Fitting a minibinder to a response regulator

An arginine or lysine on a protein surface offers a binder two kinds of chemistry: a charged tip that can pair with an acid, and a hydrocarbon stalk that can lie against a nonpolar side chain. Our site, on a response regulator transcription factor from Chloroflexota, mixes such residues with acids and hydrophobic patches, so the problem is where to offer charge and where to offer shape.

The target sequence: MPATILIVEDHDVVRKSLREWLGAVFPSFDLVEAATGEEAVTLARERPLRAVVMDIGLPQMSGIEATRRIKQAAPATEVVILTIHEGAAYRADATAAGASAYVPKRKMRALLVPTLTALLRTQEESCAAA

The starting binder, a helical protein of 76 residues: SRKELIRRLFTRLFRSKDEKQARRIFDVLAVLSLTPEGLREAIEVYKEVAAEAEAAGITSSLEAARAMREMIEDAQ

All structures and outcomes here are computed rather than measured, and may be mistaken. Each trial alters the best design so far, called the parent, and every change is to the binder.

Taken together, F26->E/L34->W may well bind much less tightly than the parent. In the binder's second helix, F26 rests on target I84, K105 and R106, and L34 on target W21, M108 and R109. The variant has no reliable modelled placement, and the effects of the two changes cannot be separated.

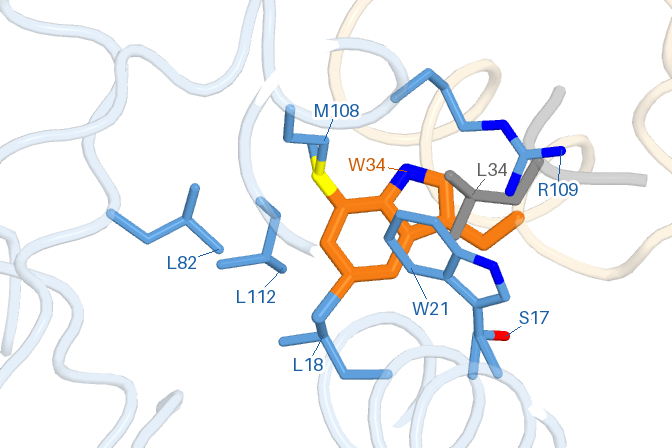
L34->W near target W21, M108 and R109, with the old side chain gray, the new one orange and target residues blue. Throughout, dashed lines are the polar contacts of just the one model drawn; the text counts only contacts that most of the models share.

With P36->E, the binder is expected to bind far more tightly. The proline, in the third helix, has no consistent target contact, and the glutamate only grazes target R109. Attraction between opposite charges may help, though so light a contact hardly explains the size of the gain. This becomes the parent.

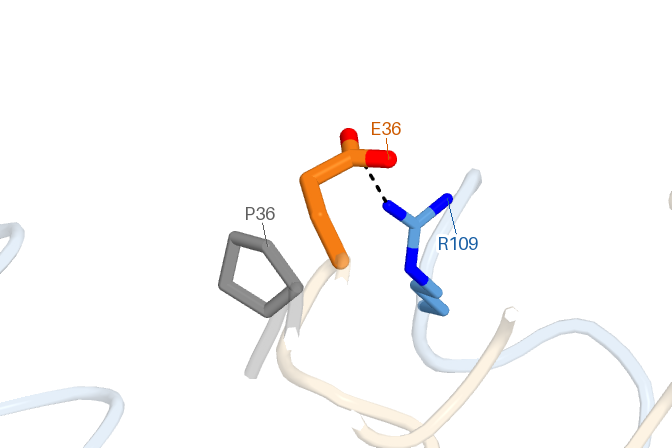
P36->E beside target R109.

With L34->Y introduced, predicted affinity falls sharply. The parent's leucine fits against target W21, M108 and R109 while its backbone hydrogen-bonds to R109. Tyrosine leaves no dependable docked structure, suggesting that this spot prefers leucine's shape to a rigid ring with a polar tip.

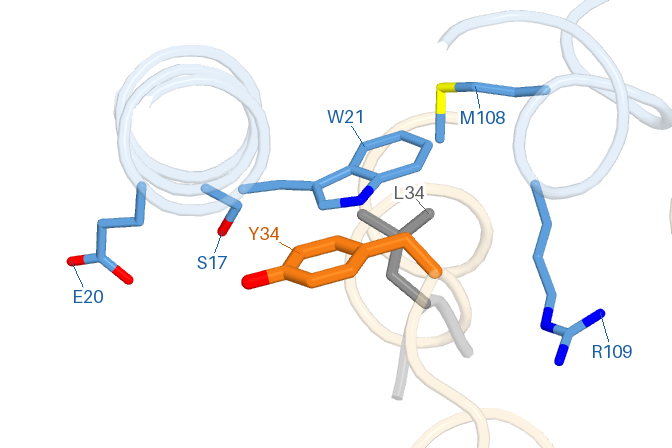
L34->Y among target S17, W21, M108 and R109.

Taken alone, V31->A may well bind much less tightly. The valine, in the second helix, covers target V14, S17 and L18, while alanine reaches only V14. Binder L34 picks up L18, but binder D27, E63 and A67 lose contacts with target V14, H85 and I84, respectively. The smaller side chain probably leaves the patch underfilled.

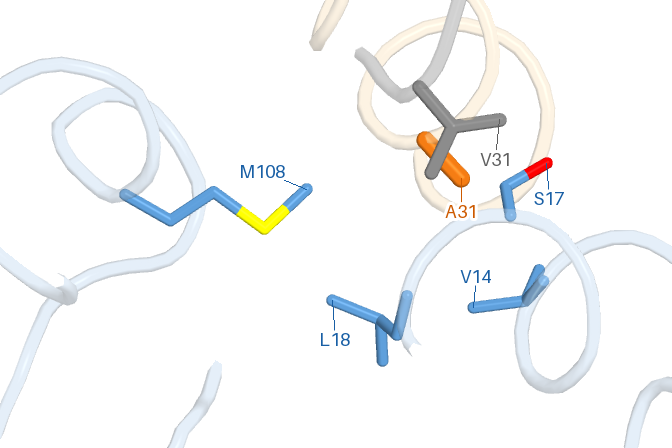
V31->A facing target V14, S17 and L18.

With L34->Q/M71->Q, binding is expected to be far weaker. Polar amides replace both the leucine at target W21, M108 and R109 and the fourth-helix methionine lying along target R106. No trustworthy complex emerges. Lost hydrophobic packing is a plausible cause, at either position or both.

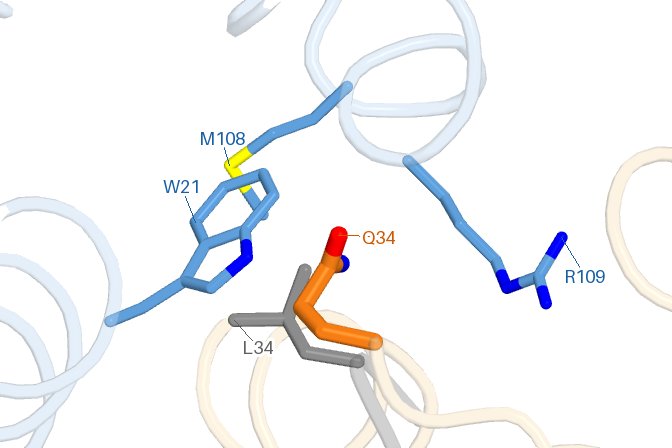
L34->Q near target W21, M108 and R109.

With E36->Y introduced, modelled affinity drops. Tyrosine brushes target R109 as lightly as glutamate does, and binder R24 gains a contact with target H11. Since packing does not visibly suffer, the missing negative charge is the likelier explanation.

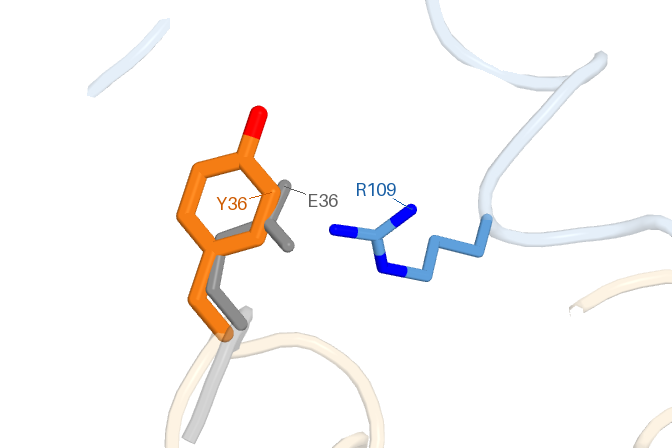
E36->Y beside target R109.

The L34->G/E70->D variant may well bind far less tightly than the parent. Glycine removes the side chain that meets target W21, M108 and R109, and tends to destabilize helices. Aspartate shortens a fourth-helix acid that forms a salt bridge with target R106. The model finds no convincing placement, and either change could be responsible.

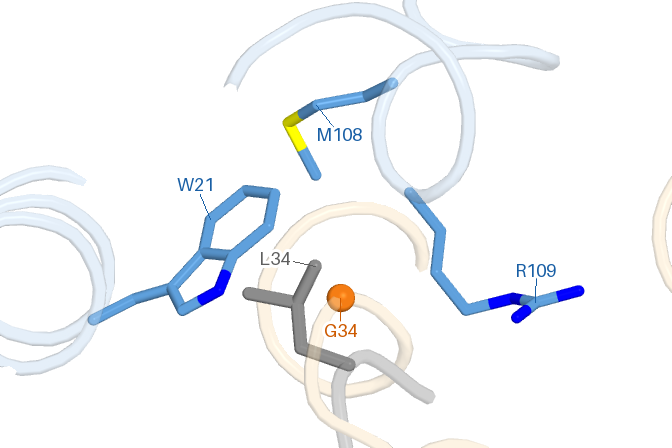
L34->G near target W21, M108 and R109.

With E36->I, the binder is expected to bind less tightly. The faint contact with target R109 disappears, although binder R24 again gains target H11. Like tyrosine, isoleucine has no charge to offer the arginine.

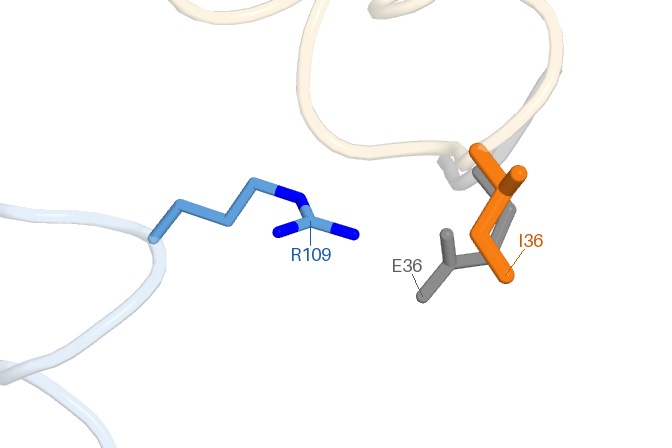
E36->I near target R109.

With F10->L/E70->L introduced, predicted affinity rises. Binder position 10, in the first helix, makes no regular target contact with either side chain. Binder E70 pairs with target R106 but also sits near a like charge, target E86. Leucine gives up the salt bridge, keeps the packing on R106 and removes that possible repulsion, while binder R24 gains target H11. The trade may explain the improvement, but neither change is tested alone. Both join E36 in the new parent.

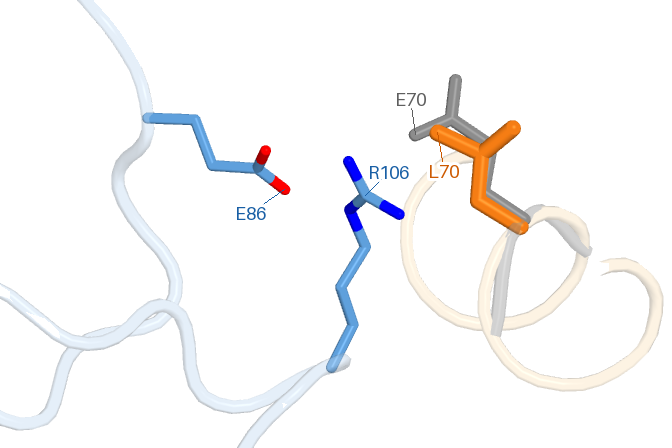
E70->L between target E86 and R106.

Taken alone, M71->R may well bind much less tightly. Arginine still lies against target R106 and adds a hydrogen bond to its backbone. Binder A67 trades target I84 for R106, however, and binder R24 loses its salt bridge to target D10. A positive charge probably suits this basic neighborhood less well than neutral methionine does.

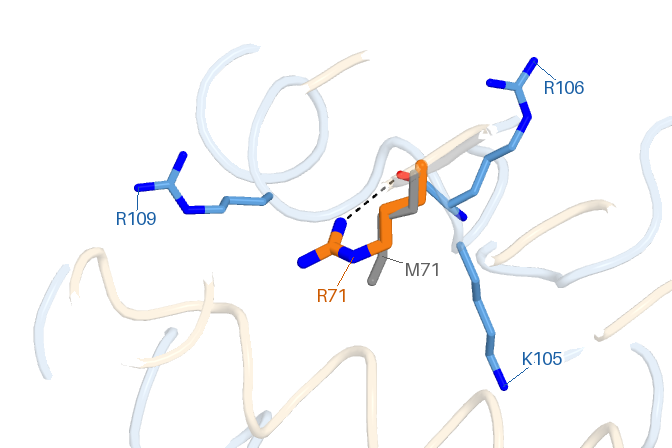
M71->R near target K105, R106 and R109.

With A30->L/V31->L, binding is expected to weaken. Binder position 30 goes from skimming target M108 to pressing on it and K105, and position 31 keeps target V14, S17 and L18. Yet binder V28 loses target H11, and binder D27 moves away from the like charge of target D55. The added bulk may shift the second helix, though which leucine matters is unclear.

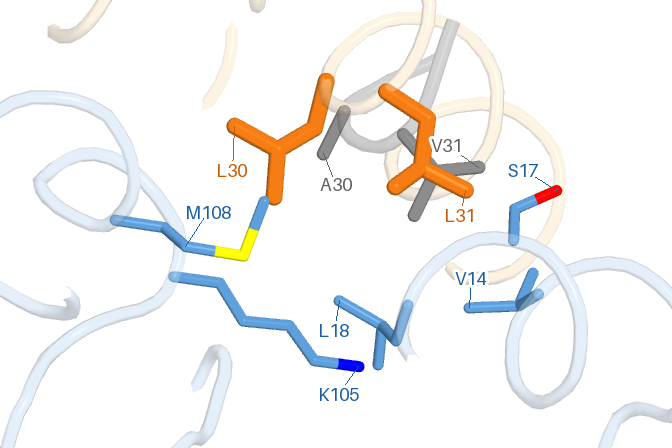
A30->L/V31->L against target V14, S17, L18, K105 and M108.

With S33->Y/M71->D introduced, computed affinity falls steeply. A large ring replaces a second-helix serine that scarcely reaches target R109, and a short acid replaces the methionine on target R106. Despite offering that arginine an opposite charge, the variant has no credible docked structure. Crowding, lost packing or both could be the cause.

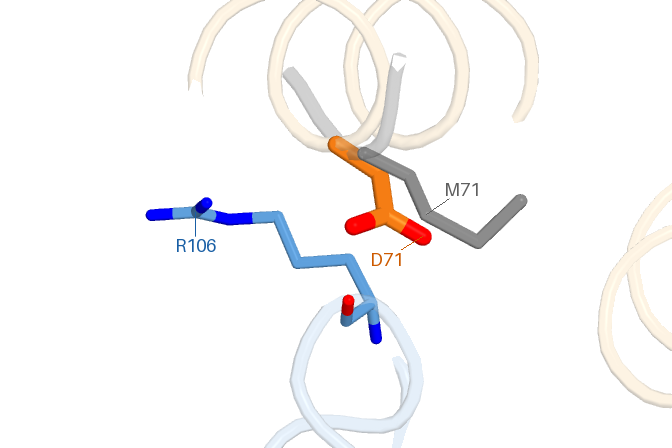
M71->D beside target R106.

Taken alone, F26->L may well bind far less tightly than the parent. The contacts with target I84, K105 and R106 give way to an uncertain placement. Leucine is hydrophobic too, so the site seems to need the size or flat face of the phenylalanine ring.

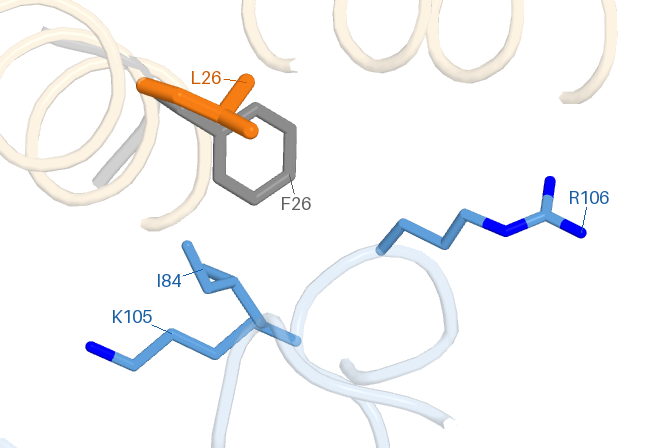
F26->L among target I84, K105 and R106.

With E36->W, the binder is expected to bind less tightly. In the current parent, E36 forms a salt bridge with target R109, whereas tryptophan makes no lasting contact. This strengthens the inference that charge is what helps here.

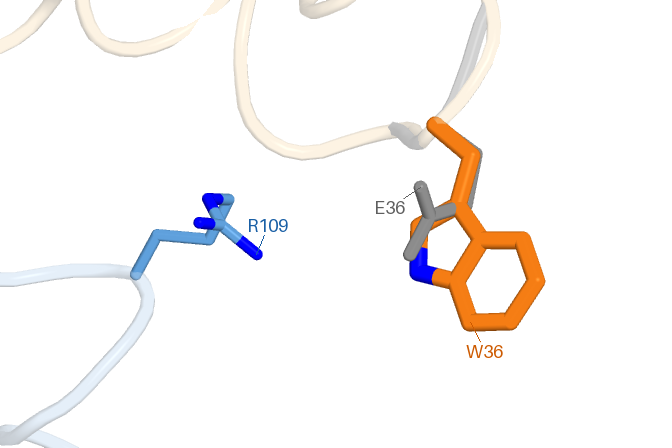
E36->W near target R109.

With L34->F/L39->F introduced, predicted affinity drops sharply. Binder F34 keeps target W21 and M108 and reaches S17 and L18, but loses both the packing and the backbone hydrogen bond to R109. In the third helix, binder F39 rests on R109 as the leucine does. The altered fit at 34 may be costly, though the ring at 39 could contribute.

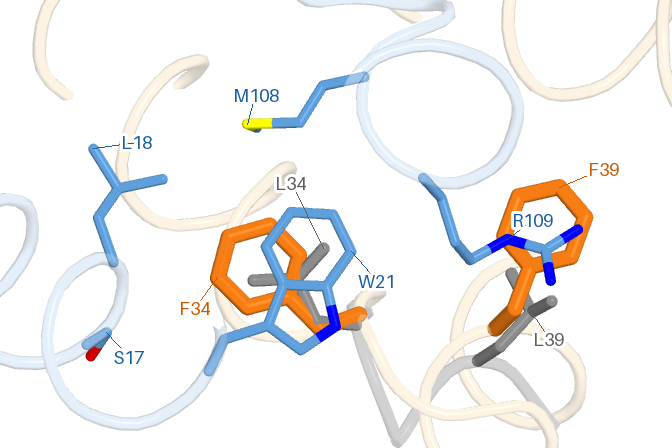
L34->F/L39->F around target S17, L18, W21, M108 and R109.

The F26->A/V28->T variant may well bind much less tightly. Alanine removes the ring from target I84, K105 and R106, and threonine puts a hydroxyl where binder V28 meets target H11. The complex cannot be placed with confidence. Losing the ring could suffice, given the leucine result, so the threonine's effect is unknown.

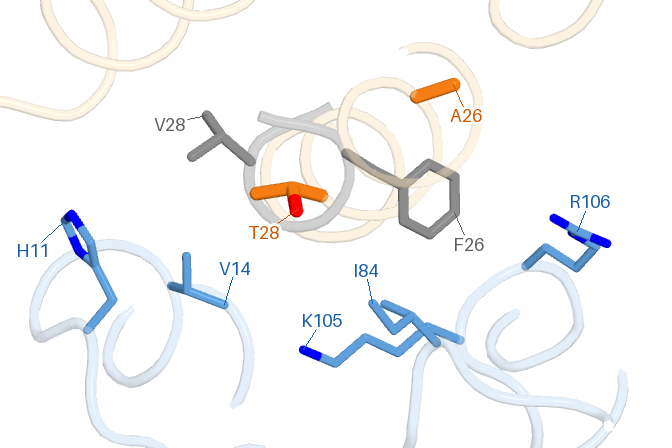
F26->A/V28->T near target H11, V14, I84, K105 and R106.

The best design carries F10->L/P36->E/E70->L. It has a confidently modelled interface and is predicted to bind far more tightly than the starting binder.

Its sequence: SRKELIRRLLTRLFRSKDEKQARRIFDVLAVLSLTEEGLREAIEVYKEVAAEAEAAGITSSLEAARAMRLMIEDAQ

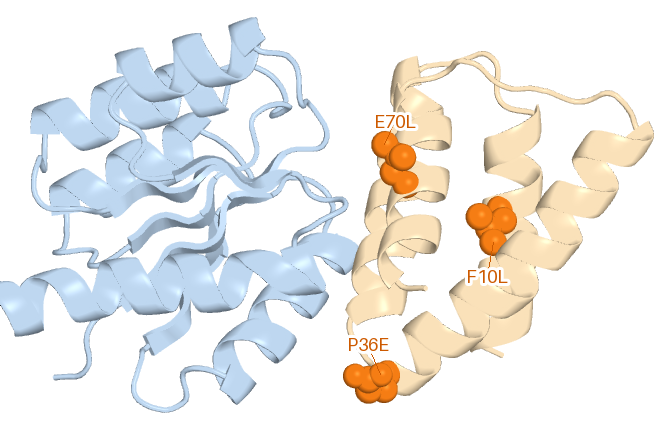
The final complex, with the target pale blue, the binder pale orange and side chains that differ from the start as orange spheres.

The predictions favor a closely fitted hydrophobic face on the binder's second helix: an aromatic F26 against target I84, K105 and R106, V31 over target V14, S17 and L18, and L34 at target W21, M108 and R109. They favor an acid at binder position 36, near target R109, and nonpolar chains at 70 and 71 along target R106, although L70 is supported only together with L10. Around these, the model pairs binder R24, D27 and D74 with target D10, K105 and R106, respectively, in salt bridges that no trial tests directly.

The changes to avoid, by the same predictions, are shrinking binder position 26 or 31, enlarging 30 and 31 together, putting tyrosine at 34, removing the charge at 36 and placing arginine at 71. Every other replacement of L34 or M71 also fares poorly, though always alongside a second change.